# A nanobody against the flagellar secretion chaperone FliS

The target is the flagellar secretion chaperone FliS from Spirochaetales.

Target sequence: MAYGANPYGGYNTYREVGVKTASQGKLVVMLYEGAVLNLEKAIALIDPMGKIQASNIEAYGNYIQKVMDIISELQISLDMEKGGEIAKNLMSLYVYFNKTLLEATMDHKKDKLDFVHNMLSQLHESWIQASNSTANSSTQMPNSSPSFSIQG

Starting nanobody, numbered sequentially along the chain: EVQLVESGGGVVQPGGSLRLSCAASGFTGDIVLMYWYRQAAGIERELIASITSLGLTNYVDSVKGRFTISRDNSENTMYLQMNSLRAEDTGLYYCTALEGYIGPDGRPEVEDYWGQGTLVTVSS

Co-folded model of the target and the binder:
């Protein structure tokens, strides 16, 4: 049910920007935008010594939880049947991201969060490029014909 | 079963170059992420570079612009090209791979595997 092209237009961030007719590709891009933004907010609360002020602990945890929730939505939206190797690789990366984010709620290691942030940002850009390439197509982004650039 | 074998370590002068290799074998699931960790004496391991099966790369600031991670799809081998080496790059370099699989409850799972490390010494 959550697989395939179903838009997640009910997400609060999506409604707040007022997008009424987002394509399925635009919905995925918006989810990535939300994930990247919330992760940046969490990272900003970690000082150069790797410490988070007591007054910011709750906000930090909430930002991380929002990222994990968004990633879970991306997991649900994956079309494992039609997505082939790309979908399998994305699923494993999403599992890795959520495992890493959960660990970061305890150890506050900025380097791990920076790596997740960079990977999410690169994937976000990839989805933007794929969405632009198929803007007038009914084909969904998870089913875009991948190159073999992920060999390996 | 799963083996990660690092090679390419050695002794080099500051400003020199080394190319590390990590050959992966014996896995049954997909290797979706491979990484290099570095451990200097008396310091905790640090993640320095990673590459996904999708070609996404990551570097810590201290190596950005000097190190390049790459992967040979046909040989399941990851490389770390290290240029402009500095004394602080001295350490034991570990290869790590993340395998994705379906767990016994039908849920997707991941697991890390570690190599034994290869020593890099930059003598100044």

Every structure and outcome here is a computed prediction, and none has been tested by experiment.

## 1. D30→Y

The nanobody's D30, in CDR1, lies close to another negative charge, target E85. With tyrosine in its place, the variant ranks lower than the starting design, which remains the incumbent. The nanobody can no longer be placed reliably on the target, so no new contacts explain the loss. Removing an apparent repulsion is evidently not enough to improve the design.

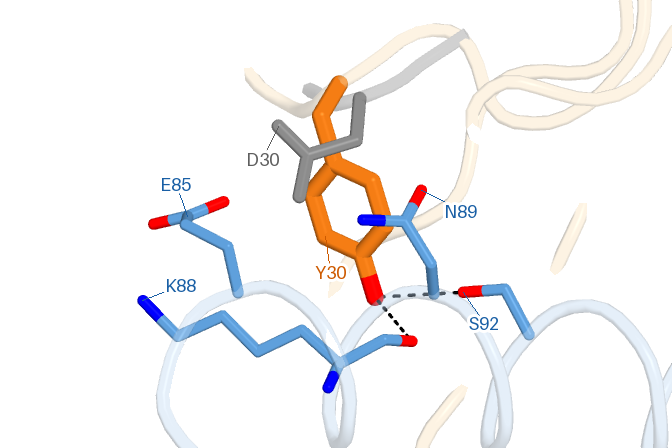
D30→Y beside target E85, K88, N89 and S92, with the old side chain in gray, the new one in orange and target residues in blue. Here and below, any dashes link polar atoms that lie close in one sampled model; only those that persist from model to model count as bonds in the text.

## 2. L33→A

L33 of CDR1 rests against target Y96. Cutting it back to alanine is predicted to destabilize the complex severely, and the binding orientation becomes uncertain. A lone methyl group probably cannot cover the aromatic ring as leucine does.

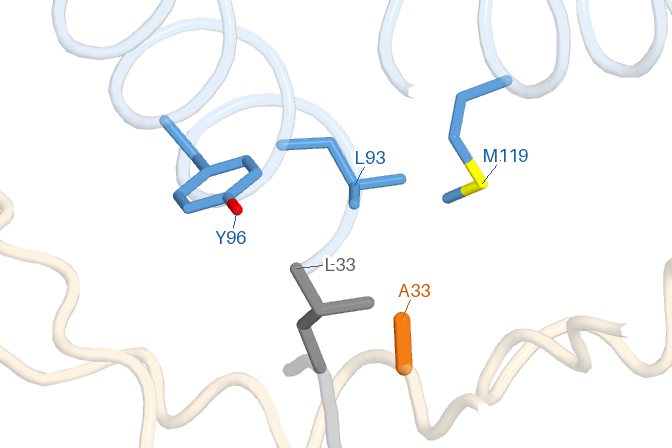
L33→A with target L93, Y96 and M119.

## 3. I102→D + E111→L

Neither I102 nor E111, both in CDR3, keeps a persistent contact with the target. Predicted affinity rises with the two mutations, and this variant becomes the incumbent.

The new side chains make no lasting contact either, but the nanobody shifts. Its T52 and L56 now meet target M119, while its S50 and V60 draw back from target F115. The effect seems indirect, perhaps through the shape of CDR3, and this variant alone cannot divide the credit.

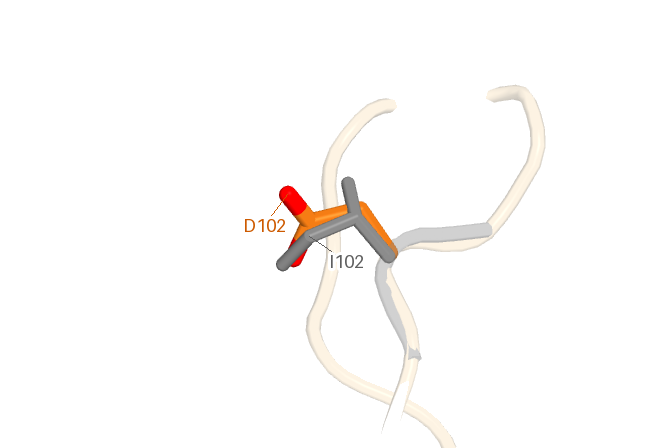
I102→D, with no target residue near enough to be drawn.

## 4. D30→G + S50→L

D30 still neighbors target E85, and S50 of CDR2 only grazes target F115 and M119. Together, the mutations are computed to be highly unfavorable, and no dependable binding geometry emerges. Glycine may loosen CDR1, or leucine may crowd the interface, but the two effects cannot be separated.

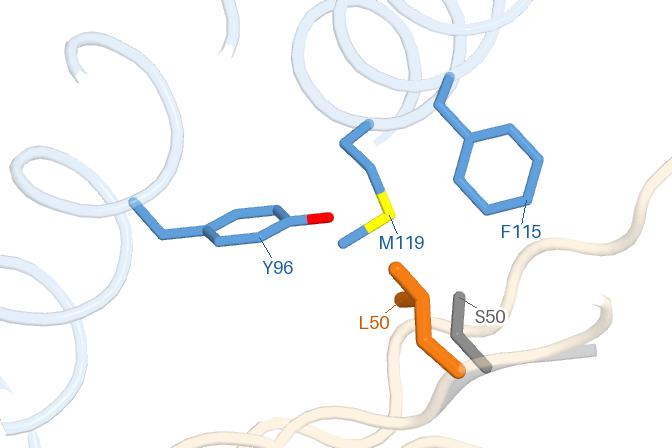
S50→L with target Y96, F115 and M119.

## 5. S50→N

Here S50, at the fringe of target F115 and M119, changes alone to asparagine. Predicted binding is much weaker than the incumbent's, and the nanobody's placement is again unresolved. Since asparagine is polar like serine but larger, the position may have little room to spare, which would also fit the leucine variant.

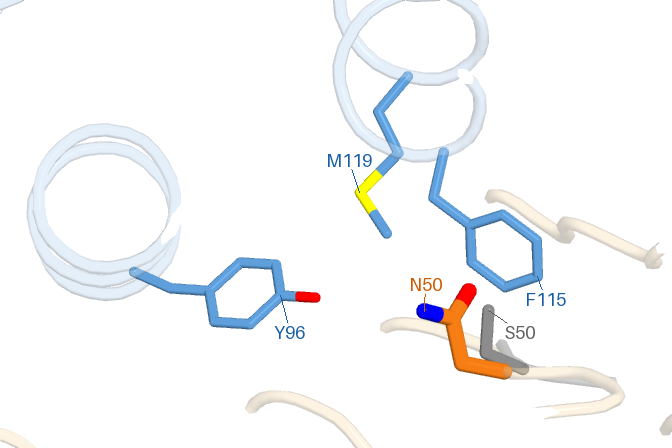
S50→N with target Y96, F115 and M119.

## 6. N58→S

N58 of CDR2 lies against target F115 and forms a hydrogen bond with target N118. The serine variant ranks far below the incumbent. Its complex is too uncertain for contacts to be read, but the shorter side chain plausibly falls short of both partners.

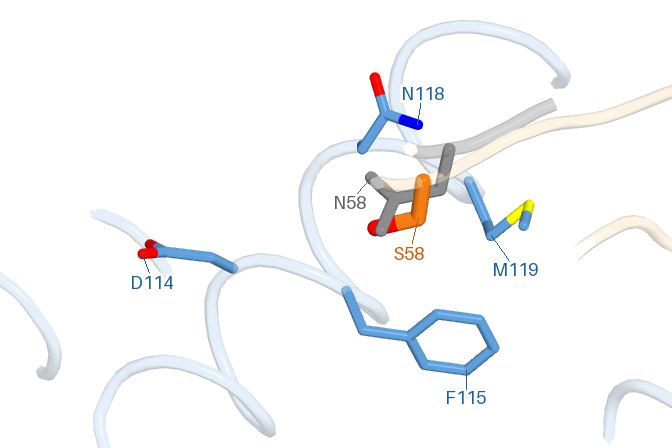
N58→S with target D114, F115, N118 and M119.

## 7. T52→V + V110→Q

T52 of CDR2 touches target L93 and M119, while V110 of CDR3 sits against target S92, V95 and Y96. With both replaced, predicted affinity falls steeply, and the chains find no well-defined arrangement. Valine removes a hydroxyl at position 52, and glutamine brings a long polar group to a largely nonpolar patch. Either could be responsible.

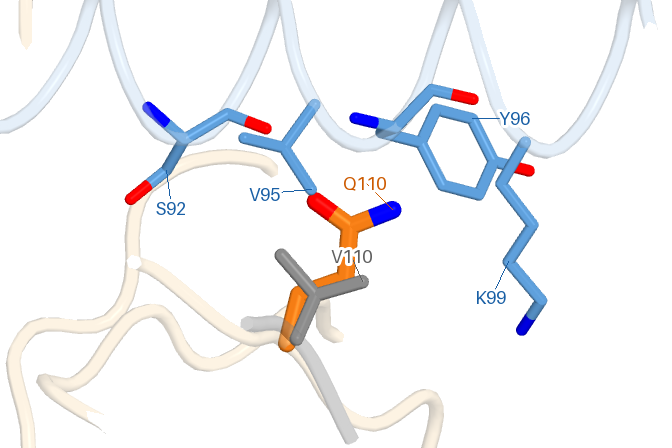
V110→Q with target S92, V95, Y96 and K99.

## 8. D30→Q + S53→G

D30 faces the like charge of target E85, and S53 of CDR2 hydrogen-bonds to target N89. The pair of mutations is predicted to destabilize the complex greatly.

Q30 gains a hydrogen bond to target E85 and leans on target K88, whereas G53 merely brushes target N89. Losing serine's bond and making the loop more flexible may outweigh those gains, although neither mutation is tested alone.

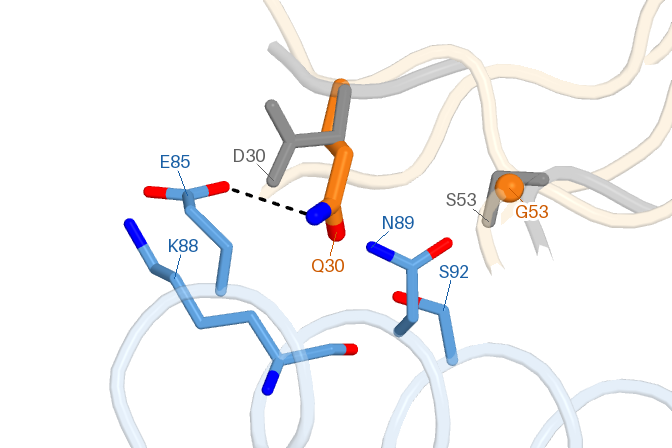
D30→Q + S53→G with target E85, K88, N89 and S92.

## 9. D102→I

D102 of CDR3, which has no regular partner on the target, reverts to isoleucine while L111 stays. The reversion is computed to be strongly unfavorable, so the incumbent keeps its aspartate.

The nanobody shifts again: its V60 returns to target F115, and its T52 and L56 lose target M119. This undoes much of the rearrangement in variant 3 and shows that D102 matters, at least alongside L111. Aspartate may favor a loop conformation that seats CDR2 on the methionine.

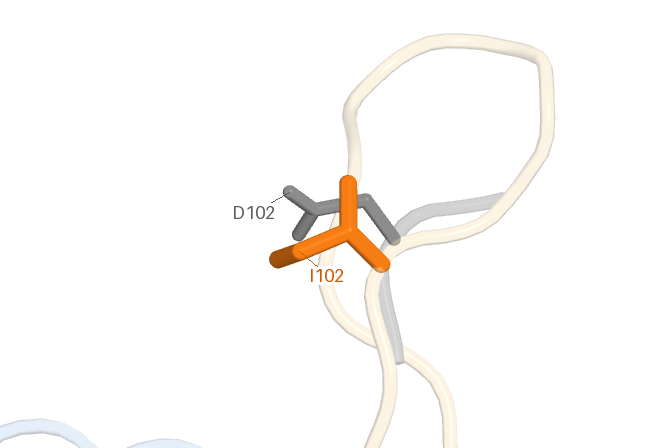
D102→I, with no target residue within drawing distance.

## 10. N58→L

Leucine replaces the binder's N58, which touches target F115 and hydrogen-bonds to target N118. The variant ranks far lower than the incumbent. L58 fits against target F115, N118 and M119, but the hydrogen bond is gone. Aliphatic packing apparently does not compensate at this partly polar site.

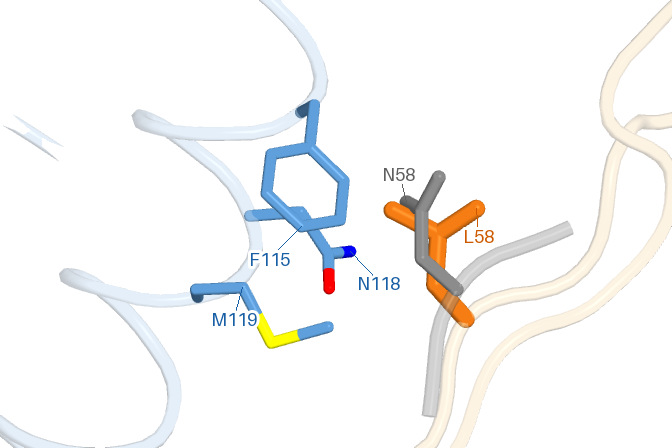
N58→L with target F115, N118 and M119.

## 11. N58→Y

Tyrosine replaces the same N58, the partner of target F115 and N118. Predicted binding is stronger, and Y58 joins D102 and L111 in the new incumbent.

Y58 lies across target D114, F115 and N118. It too lacks asparagine's hydrogen bond, so that bond is dispensable. A broad ring with a polar tip probably suits this mixed aromatic and polar surface in a way that small serine and aliphatic leucine do not.

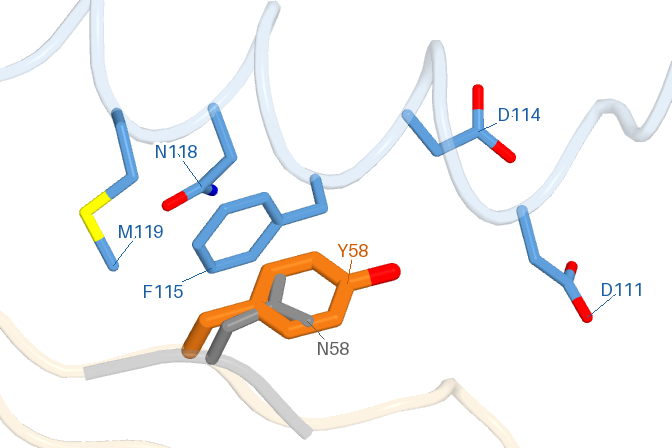
N58→Y with target D111, D114, F115, N118 and M119.

## 12. D30→T + P108→F

D30 sits near target E85, and P108 of CDR3 nestles against target M91 and V95. Predicted affinity falls sharply when both are mutated.

T30 hydrogen-bonds to target E85, but F108 retains only target M91, and the binder's V110 loses target Y96. The bulky ring, or the loss of proline's rigidity, may unseat this stretch of CDR3, though a contribution from T30 cannot be excluded.

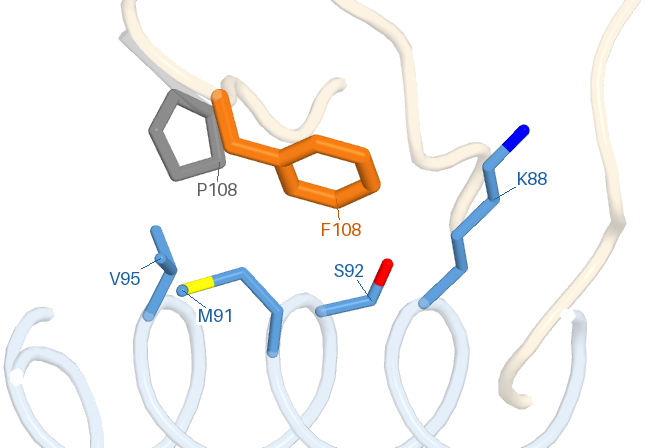
P108→F with target K88, M91, S92 and V95.

## 13. L98→V

L98 of CDR3 presses against target Y96. Shortening it to valine is predicted to stabilize the complex, and the mutation is carried forward.

V98 keeps that contact, and the differences appear elsewhere. The binder's V32 and L54 gain target L93, and its Y35 gains target F115, while its L54 leaves target N89. The smaller side chain seems to let neighboring loops settle onto the hydrophobic surface.

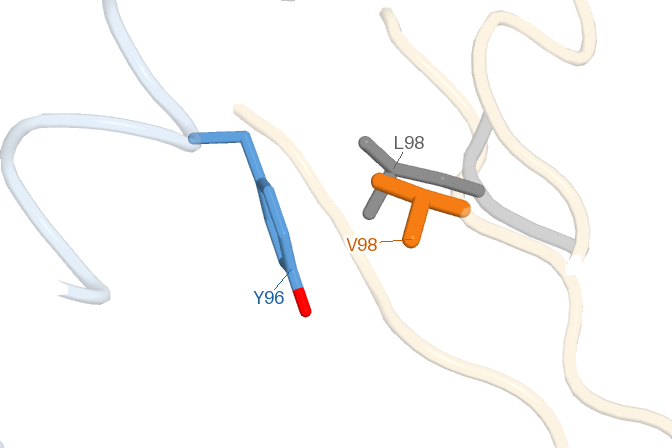
L98→V with target Y96.

## 14. D30→R

Arginine reverses the charge of the binder's D30, next to target E85. The variant ranks about level with the incumbent, which is retained. R30 touches target K88 and N89, and the binder's L54 regains target N89. However, arginine is now near the positive charge of target K88, so one repulsion is probably traded for another.

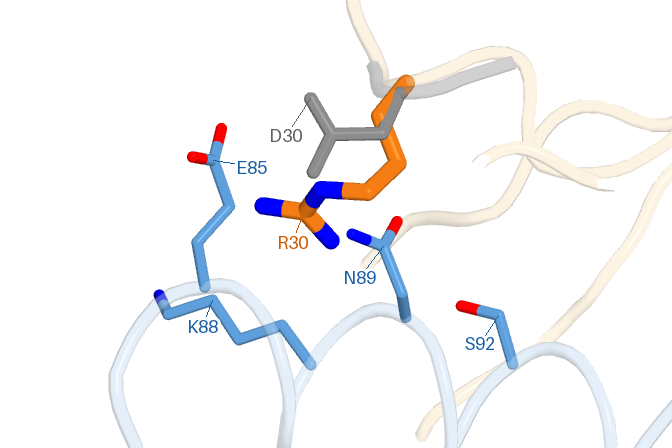
D30→R with target E85, K88, N89 and S92.

## 15. D30→R + V98→L

D30, beside target E85, again becomes arginine, while V98, on target Y96, reverts to leucine. Predicted binding is weaker than the incumbent's.

R30 contacts target K88 and hydrogen-bonds to target S92. Meanwhile the binder's V32 loses target L93, its Y35 loses target F115, and its D112 loses a salt bridge to target K99. Because arginine alone makes little difference, the restored leucine is the likely cause.

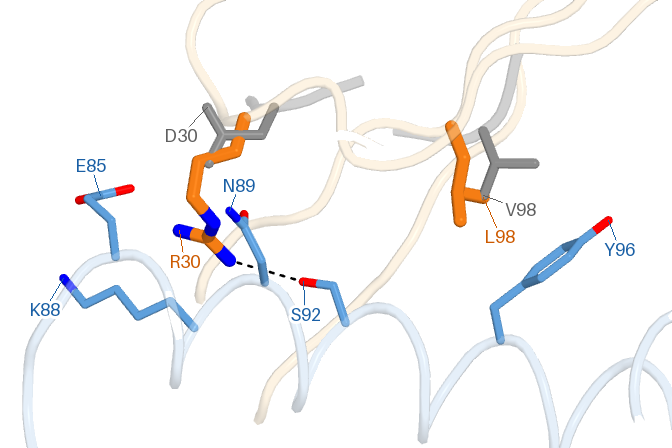
D30→R + V98→L with target E85, K88, N89, S92 and Y96.

## What FliS asks of a binder

The best design is variant 13, which carries N58→Y + L98→V + I102→D + E111→L. It ranks far higher than the starting nanobody, and its interface is predicted with confidence.

Final sequence: EVQLVESGGGVVQPGGSLRLSCAASGFTGDIVLMYWYRQAAGIERELIASITSLGLTYYVDSVKGRFTISRDNSENTMYLQMNSLRAEDTGLYYCTAVEGYDGPDGRPEVLDYWGQGTLVTVSS

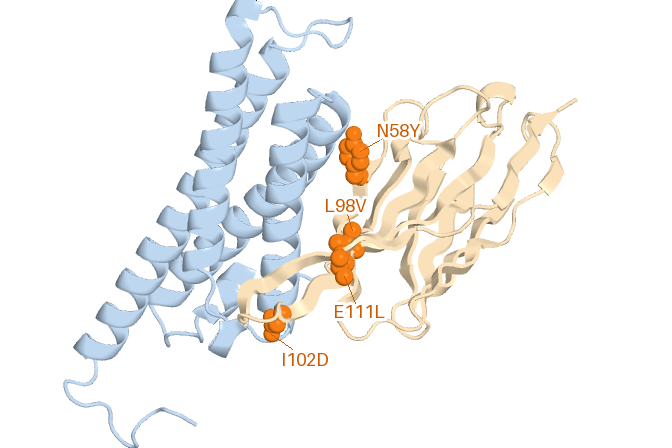
The whole final complex, with the target in pale blue, the binder in pale orange and side chains that differ from the start as orange spheres.

The predictions favor a binder that covers the helical surface around target L93, Y96, F115 and M119. The binder's L33, Y35, V98 and V110 surround target Y96, with valine preferred over leucine at 98. Its V32, T52 and L54 cover target L93, its T52 and L56 meet target M119, and its compact P108 rests on target M91 and V95. At binder position 58, aromatic tyrosine is the best residue tried, and at 102 aspartate is favored despite having no lasting target contact.

Polar links complete the modelled interface. The binder's Y35, S53 and T57 backbone hydrogen-bond to target Y96, N89 and Q122, respectively, and its E44 and D112 form salt bridges with target K109 and K99.

The predictions argue against alanine at binder position 33, enlarging S50, and serine or leucine at 58. Mutations of the binder's T52, S53, P108 and V110 also fare badly, though only paired variants test them. No variant that replaces its D30 improves on the incumbent, despite the nearby like charge. Overall, the predictions favor a closer fit to the hydrophobic surface over repair of that charge mismatch.